The target is a HIRAN domain-containing protein from Alphaproteobacteria.

Target sequence: MGLLGWLFGSKPQRVQYAIEGSGDYELDVVGESHYQAELNRICGGKTDDGHEMEVEALLVEEPTNPYDSNAVAVVIDGLVVAYLPRDDAAAYRQLLSRQKLSGEHLKVDALIVGGWNRGRRGQGHYGVKLDVDMPLTIREEPR

Starting nanobody, numbered sequentially rather than by an antibody scheme: QVQLQESGGGLVQPGGSLRLSCAASGTDVSRFSMGWYRQAPGKERELVASIFTDGFTYYAESVEGRFTISRDNVKNTLYLQMNSLKPEDTAMYYCRDQFDGSWGQGTQVTVSS

A model of the two together, with the target as the first chain:
């Protein structure tokens, strides 16, 4: 972005927000059992030893969810792959409301684990962990 | 429970257009994130486009700029407008409620000269 672009036709810079974490990936999500095909596609198929794939996820509020108006979907590459547990979803929704960020898609670092297949010795499902520390902290990202 | 009925598929020449429809019952198309997926013979089902509850849309790189996902809450129907179709878009197309993983029965799109 050059100074000339700034002077002659400034476009609003989109501020991106993220949930801050310590790199420990300690938050387990729920519902992954329903999204195994999606997780398999993201990871490129099961392997003998499975995966530890670091990816970026978005947290997407679902206020019209009939089972939980606080529901928060975990989205990777446009695919819902999990949901926040109820208590964490409620805390997340309160934080966004207090910060006047309701409806924003916040970034969070995620780790996809599992997805191993050793033939007759068995196979494992995919799981997702989020790099989220409690209490939740939002940061603005530079880009 | 949730039922999804895809329609609008067919045979079309390269460069042509089709509009797919997904009529929903047992859910509102605006309650959850919804998606269009496709599966070519011998390949895994892949996401084509998503529309989230807030109206934000996501497109696979291979279709961005050519396909448009939308929904009509009055008709309770999800749409996929497909323009500038290519032979590699040939597939069975499915719609899905991304909350509970419900699939429709699919509609075939064939792009062939």
């Amino acid at each position: 972005m050059g100074l000339l672009g700034w002077l002659f036709g400034s476009k609003p810079q989109r501020v991106q927000y993220a949930i801050e974490g310590s790199g420990d990936y300690e938050l387990d999500v729920v519902g992954e059992s329903h999204y195994q095909a999606e997780l398999n596609r993201i990871c490129g198929g099961k392997t003998d030893d499975g995966h530890e794939m670091e990816v970026e996820a978005l947290l997407v509020e679902e206020p019209t969810n009939p089972y939980d108006s606080n529901a928060v979907a975990v989205v990777i590459d446009g695919l819902v792959v999990a949901y926040l547990p109820r208590d964490d979803a409620a805390a997340y929704r309160q934080l966004l409301s207090r910060q006047k960020l309701s409806g924003e898609h916040l970034k969070v670092d995620a780790l996809i684990v599992g997805g191993w297949n050793r033939g007759r010795r068995g196979q494992g499902h995919y799981g997702v962990k989020l790099d989220v520390d409690m209490p939740l902290t939002i940061r603005e990202e530079p880009r | 429970q949730v039922q999804l009925q895809e329609s609008g598929g067919g045979l079309v020449q390269p460069g042509g257009s089709l509009r797919l429809s997904c009529a929903a019952s047992g859910t509102d198309v605006s309650r959850f994130s919804m998606g269009w997926y496709r599966q070519a013979p011998g390949k895994e089902r892949e996401l084509v486009a998503s529309i989230f509850t807030d109206g934000f849309t996501y497109y696979a790189e291979s279709v961005e700029g050519r396909f448009t996902i939308s929904r009509d809450n009055v008709k309770n129907t999800l749409y996929l407008q497909m323009n500038s179709l290519k032979p590699e878009d040939t597939a069975m197309y499915y719609c899905r409620d991304q909350f509970d993983g419900s699939w429709g029965q699919g509609t075939q799109v064939t792009v062939s000269s």

Every verdict on binding comes from a predicted interface, so structures and outcomes alike are computed, not measured.

Q: With the starting nanobody as the baseline, what does S30G/F56L/Y58K/F99M do?

A: It is predicted to be severely damaging. In the baseline, the binder's S30 (CDR1) makes a backbone hydrogen bond to target T64. F56 and Y58 (CDR2) rest against target H105 and D77/G78 respectively, and F99 (CDR3) against target Y67 and Y83. The variant cannot be placed reliably. Removing three aromatic rings may cost too much packing, but no single replacement can be blamed.

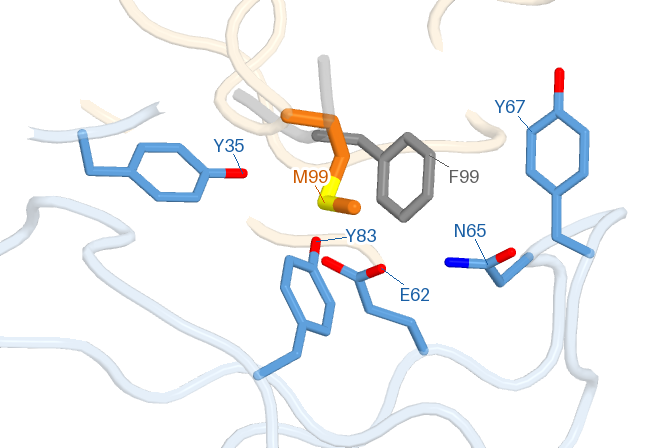
F99M overlaid on the baseline pose near target Y35, Y67 and Y83, with the old side chain gray, the new one orange and target residues blue. Here and below, any dashes link polar atoms that lie close in one sampled model; the description keeps to bonds found in a majority of the models.

Q: How does D54T, in CDR2, compare with the baseline?

A: The replacement is predicted to be highly advantageous and is carried forward. The aspartate hydrogen-bonds to target H105, whereas threonine lies against target G103. The binder's F56 also gains contact with target L58, and its Q98 adds a hydrogen bond to the backbone of target G78. A small, neutral side chain may sit more comfortably than a negative one so close to target E61.

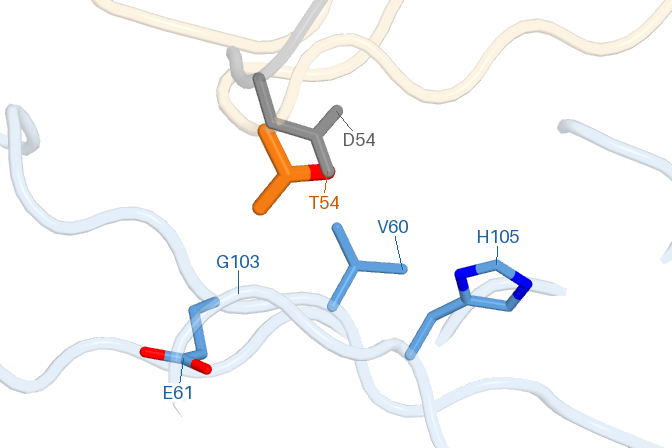
D54T with target V60, E61, G103 and H105.

Q: What follows from F32E/F52H/F56Q/F99Y?

A: The prediction is heavily damaging, with no dependable pose. In the baseline, F32 (CDR1) meets target N65 and P66, F52 (CDR2) covers target V60, V75 and G78, and F56 touches target L58 and H105. All four phenylalanines become more polar, which probably suits the greasy parts of this surface poorly.

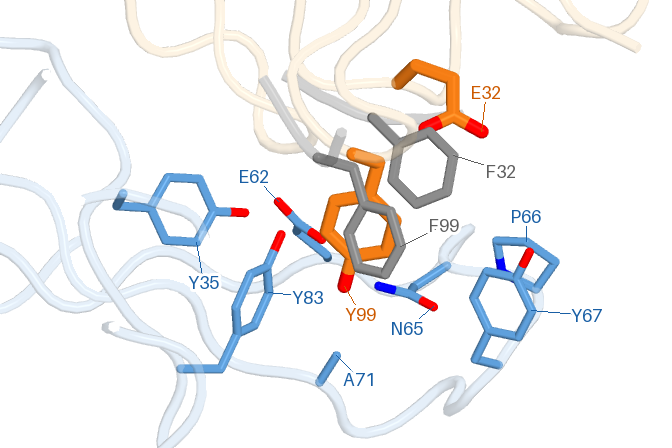
F99Y and F32E overlaid on the baseline pose, with target N65, P66, Y67 and Y83.

Q: How does R31Y/T53S/Q98R/F99Y fare?

A: This set is also predicted to be strongly damaging. The baseline's R31 (CDR1) contacts target T64 and P66, T53 (CDR2) hydrogen-bonds to the backbone of target E61, and Q98 (CDR3) to that of target G78 and V80. A long, charged arginine might not reproduce the glutamine's bonds, though the variant's placement is too uncertain to show this.

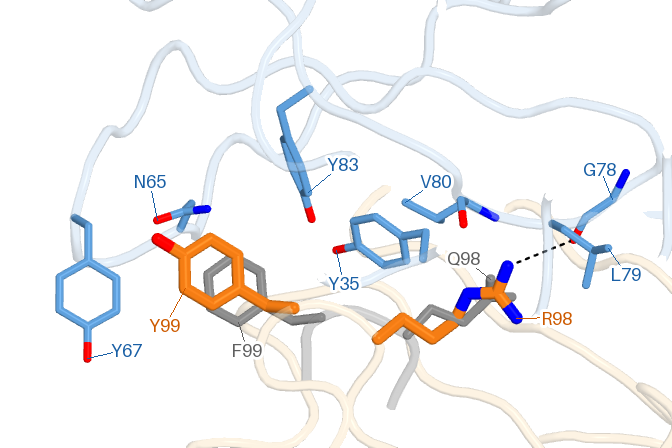
Q98R and F99Y with target Y35, Y67, G78, V80 and Y83.

Q: What is the effect of S30R/F52V/Y58L/F99M?

A: It is predicted to be very damaging. The binder loses the rings at 52, 58 and 99, and no trustworthy complex emerges. Valine, leucine and methionine are still hydrophobic, so side-chain size and shape may matter here, although the new charge at 30 could also contribute.

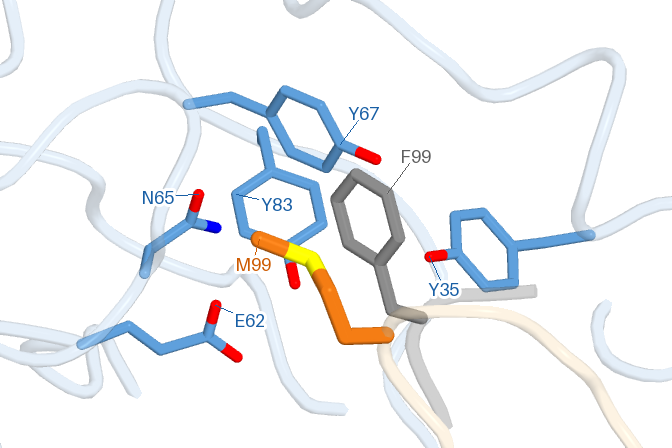
F99M superimposed on the baseline pose beside target Y35, Y67 and Y83.

Q: What happens with Q98M alone?

A: This one replacement is predicted to be strongly damaging. Methionine keeps the backbone hydrogen bond to target Y35 and lies against target L79 and V80, but the glutamine's bonds to the backbone of target G78 and V80 disappear. In CDR2, T54 and F56 also lose touch with target G103 and L58. Since the two side chains are similar in length, the amide seems to be what counts: exposed backbone needs a polar partner even among hydrophobic residues.

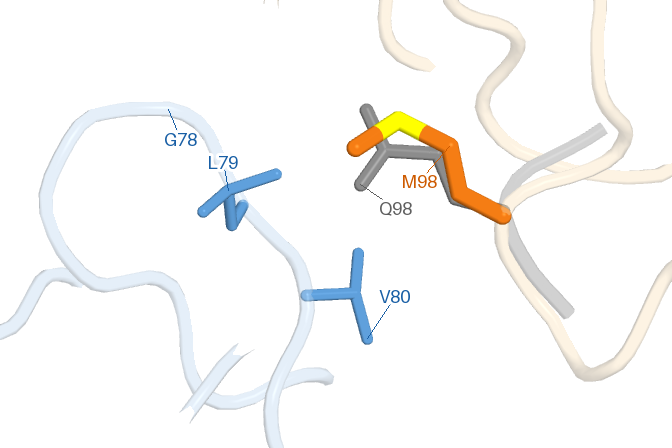
Q98M with target G78, L79 and V80.

Q: Where does S33T/Y58W leave the design?

A: Well behind the baseline, as the pair is predicted to be severely damaging. S33 (CDR1) only grazes target E62 and V80, while threonine presses against V80. Tryptophan meets target D77 and G78, as tyrosine does. The binder's T54 gains a hydrogen bond to target H105, but F52, T54 and F56 lose their respective contacts with target G78, G103 and L58. Extra bulk at either position may nudge CDR2 out of place.

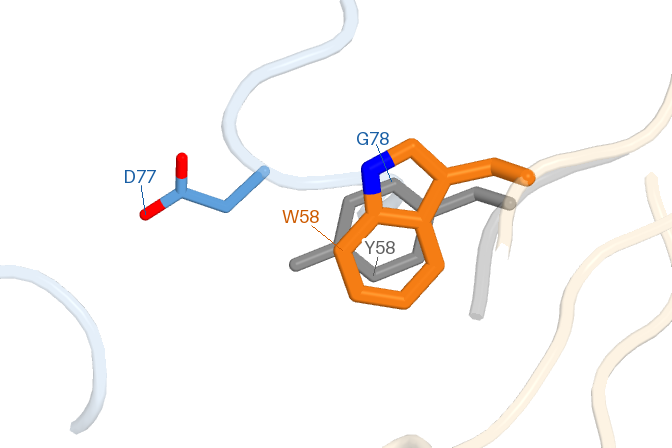
Y58W with target D77 and G78.

Q: What does T53R do in CDR2?

A: Arginine here is predicted to be highly damaging. Threonine hydrogen-bonds to the backbone of target E61, and the variant has no reliable pose. Target E61 and E62 might seem to invite a positive charge, but the position probably lies too close to the target backbone for so long a side chain.

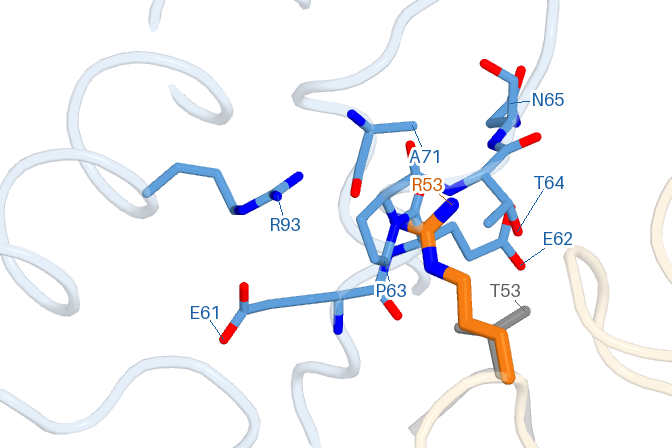
T53R overlaid on the baseline pose near target E61, E62, P63 and T64.

Q: How does S30I/S33T/T53S/Q98E turn out?

A: The combination is predicted to be severely damaging, and its contacts cannot be assigned. It alters three binder residues that hydrogen-bond to the target: S30, T53 and Q98. Glutamate has glutamine's shape but cannot donate a side-chain hydrogen bond, and it brings negative charge near target E38. That makes Q98E a plausible culprit, though an unproven one.

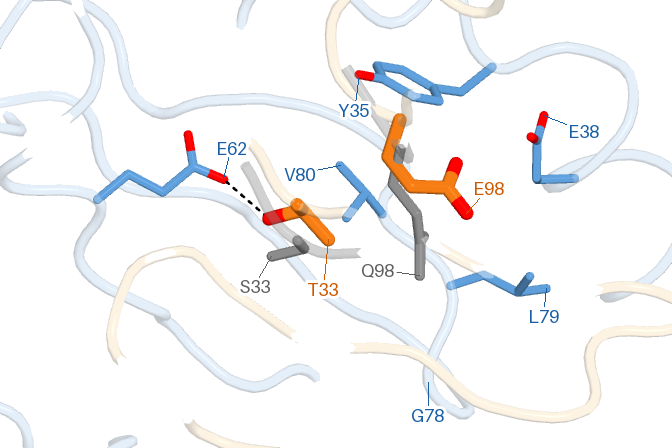
Q98E and S33T with target Y35, E38, E62, G78 and V80.

Q: What comes of F52Y/F99L?

A: Together they are predicted to be very damaging, leaving the binding mode unresolved. Tyrosine adds a hydroxyl where F52 meets target V60 and V75, and burying an unpaired hydroxyl is costly. Leucine removes the ring that faces target Y67 and Y83. Either could account for the loss.

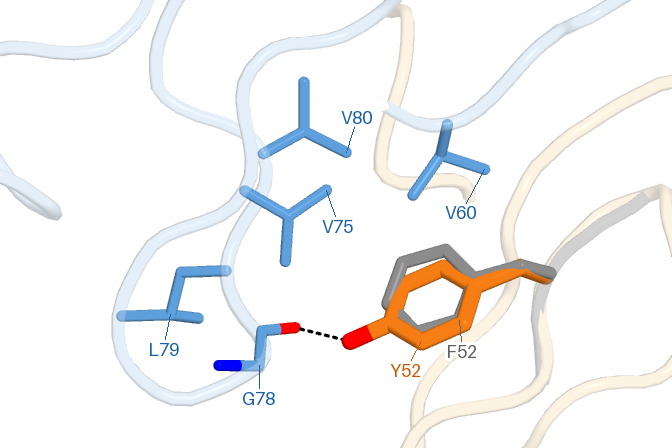
F52Y with target V60, V75, G78 and V80.

Q: What about Y58I by itself?

A: It is predicted to be strongly damaging. Tyrosine lies against the target's D77/G78 loop, while the isoleucine variant finds no convincing placement. Glycine leaves its backbone exposed, and a flat ring probably covers it better than a branched side chain can.

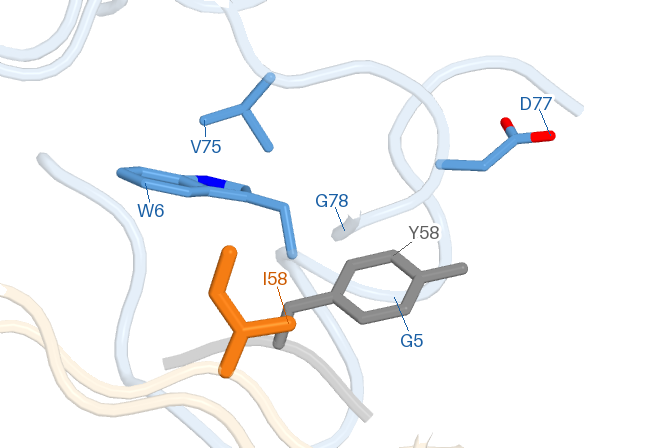
Y58I with target V75, D77 and G78.

Q: How does F52Y/Y58T compare with the baseline?

A: Again the prediction is heavily damaging, and the pose is uncertain. The binder's F52 and Y58 both touch target G78, so this trial disturbs two sides of one patch. Threonine branches like isoleucine and may share its problem at 58, so the effect of F52Y itself remains open.

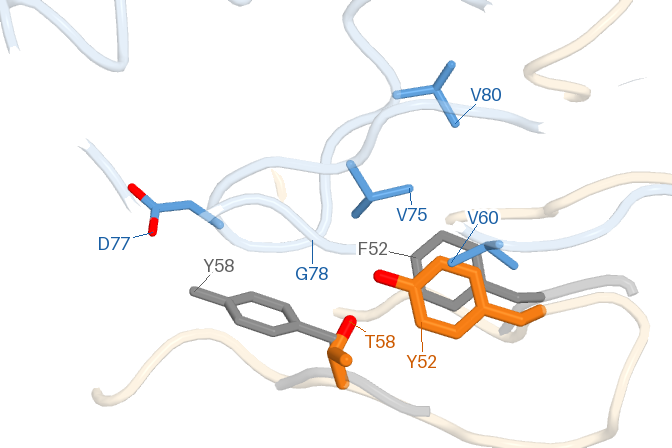
F52Y and Y58T superimposed on the baseline pose, with target V60, V75, D77 and G78.

Q: What is the result of F56Y/G101H?

A: The pair is predicted to be advantageous, and both replacements join the baseline. Tyrosine at 56 keeps the contacts with target L58 and H105. G101 (CDR3) has no steady partner, whereas histidine hydrogen-bonds to the backbone of target H34 and nestles against H34 and Y35. The binder's T54 also gains contact with target E61. The added foothold at 101 is the likelier source of the gain, but neither replacement is tested alone.

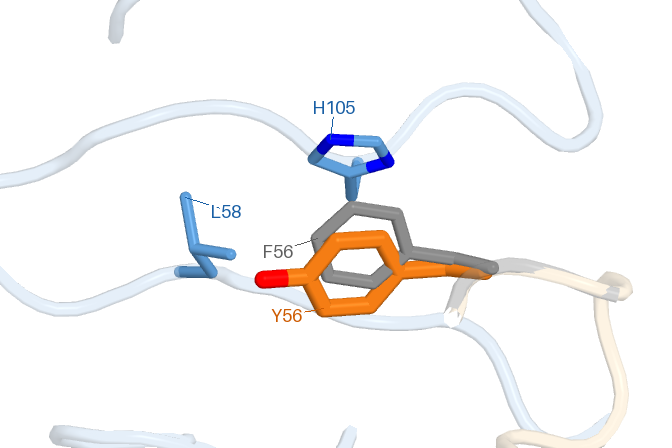
F56Y with target L58 and H105.

Q: What does R31Y/S33A/Y56L/F99Y do to this baseline?

A: It is predicted to be advantageous, and all four replacements are kept. Y31 stays against target P66 but lacks the arginine's backbone hydrogen bond to target T64. A33, like serine, only brushes target E62 and V80. L56 retains target H105 and gives up target L58, while Y99 meets target Y67 and Y83 as phenylalanine does. The binder's T53 gains contact with target E62, and its T54 loses target G103.

These contacts do not readily explain the gain. Y31, L56 and Y99 all appear in earlier damaging sets, which shows that a poor combination does not condemn each of its members.

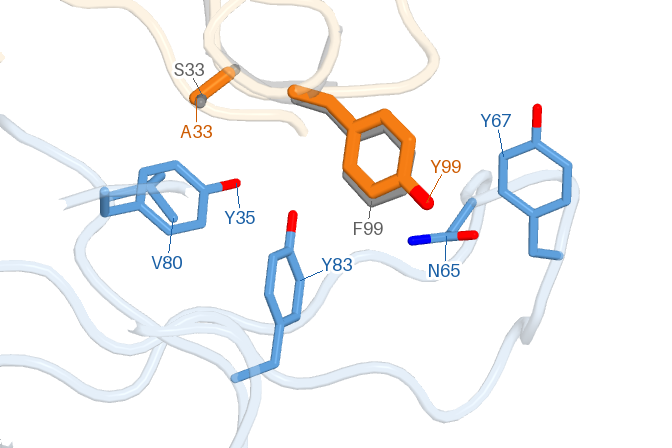
F99Y and S33A with target Y35, N65, Y67, V80 and Y83.

Q: How does Q98V/Y99Q, in CDR3, fare?

A: It is predicted to be damaging, so the baseline stands. Valine touches target Y35 and V80 but makes neither of the glutamine's hydrogen bonds to them. Q99 merely skims target Y35 and Y83, where tyrosine sits against target Y67 and Y83. The salt bridge from binder R96 to target E38 is lost too, as is the packing of H101 against target Y35, suggesting that CDR3 loosens more widely.

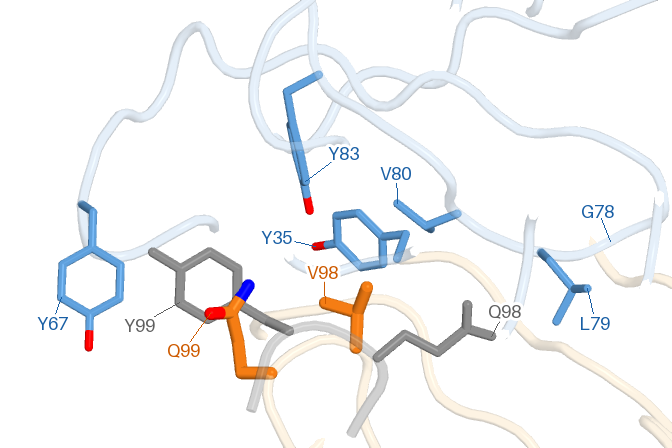
Q98V and Y99Q with target Y35, Y67, V80 and Y83.

The best design overall is R31Y/S33A/D54T/F56L/F99Y/G101H. Relative to the start, these replacements together are predicted to be highly advantageous, and the interface is modelled with confidence.

Final sequence: QVQLQESGGGLVQPGGSLRLSCAASGTDVSYFAMGWYRQAPGKERELVASIFTTGLTYYAESVEGRFTISRDNVKNTLYLQMNSLKPEDTAMYYCRDQYDHSWGQGTQVTVSS

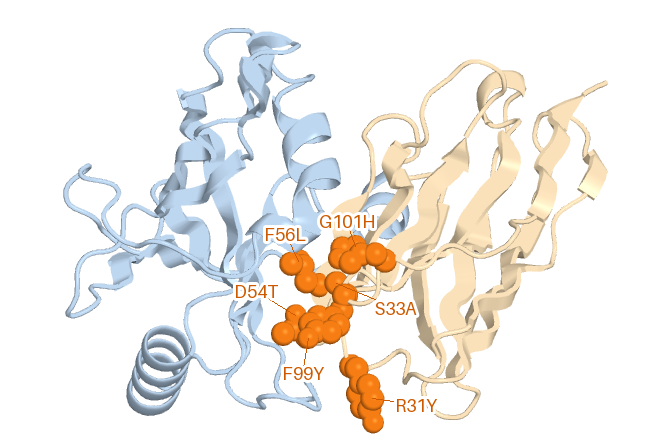
The whole final complex, with the target pale blue, the binder pale orange and the side chains that differ from the start as orange spheres.

The predictions favor a binder that combines aromatic packing with hydrogen bonds to the target's backbone. Single replacements give the clearest guidance: glutamine over methionine at 98, for the backbone around target V80; tyrosine over isoleucine at 58, against target D77/G78; threonine over arginine at 53, for the backbone of target E61; and neutral threonine over aspartate at 54.

Combined replacements suggest, less firmly, phenylalanine at 52 on target V60 and V75, phenylalanine or tyrosine at 99 against target Y67 and Y83, histidine at 101 beside target H34 and Y35, and a small residue at 33. Positions 31 and 56 look more permissive, with phenylalanine, tyrosine or leucine at 56 all reaching target H105. The final model also rests F32 on target N65, P66 and Y67, sets framework Y37 and L47 against target L79, and pairs binder E44 and R96 with target R41 and E38.

The predictions disfavor losing the amide at 98, putting a long, charged residue at 53, and trading the ring at 58 for a branched side chain. More tentatively, they argue against enlarging 33 and 58 together, making 52 smaller or more polar, and removing the ring at 99.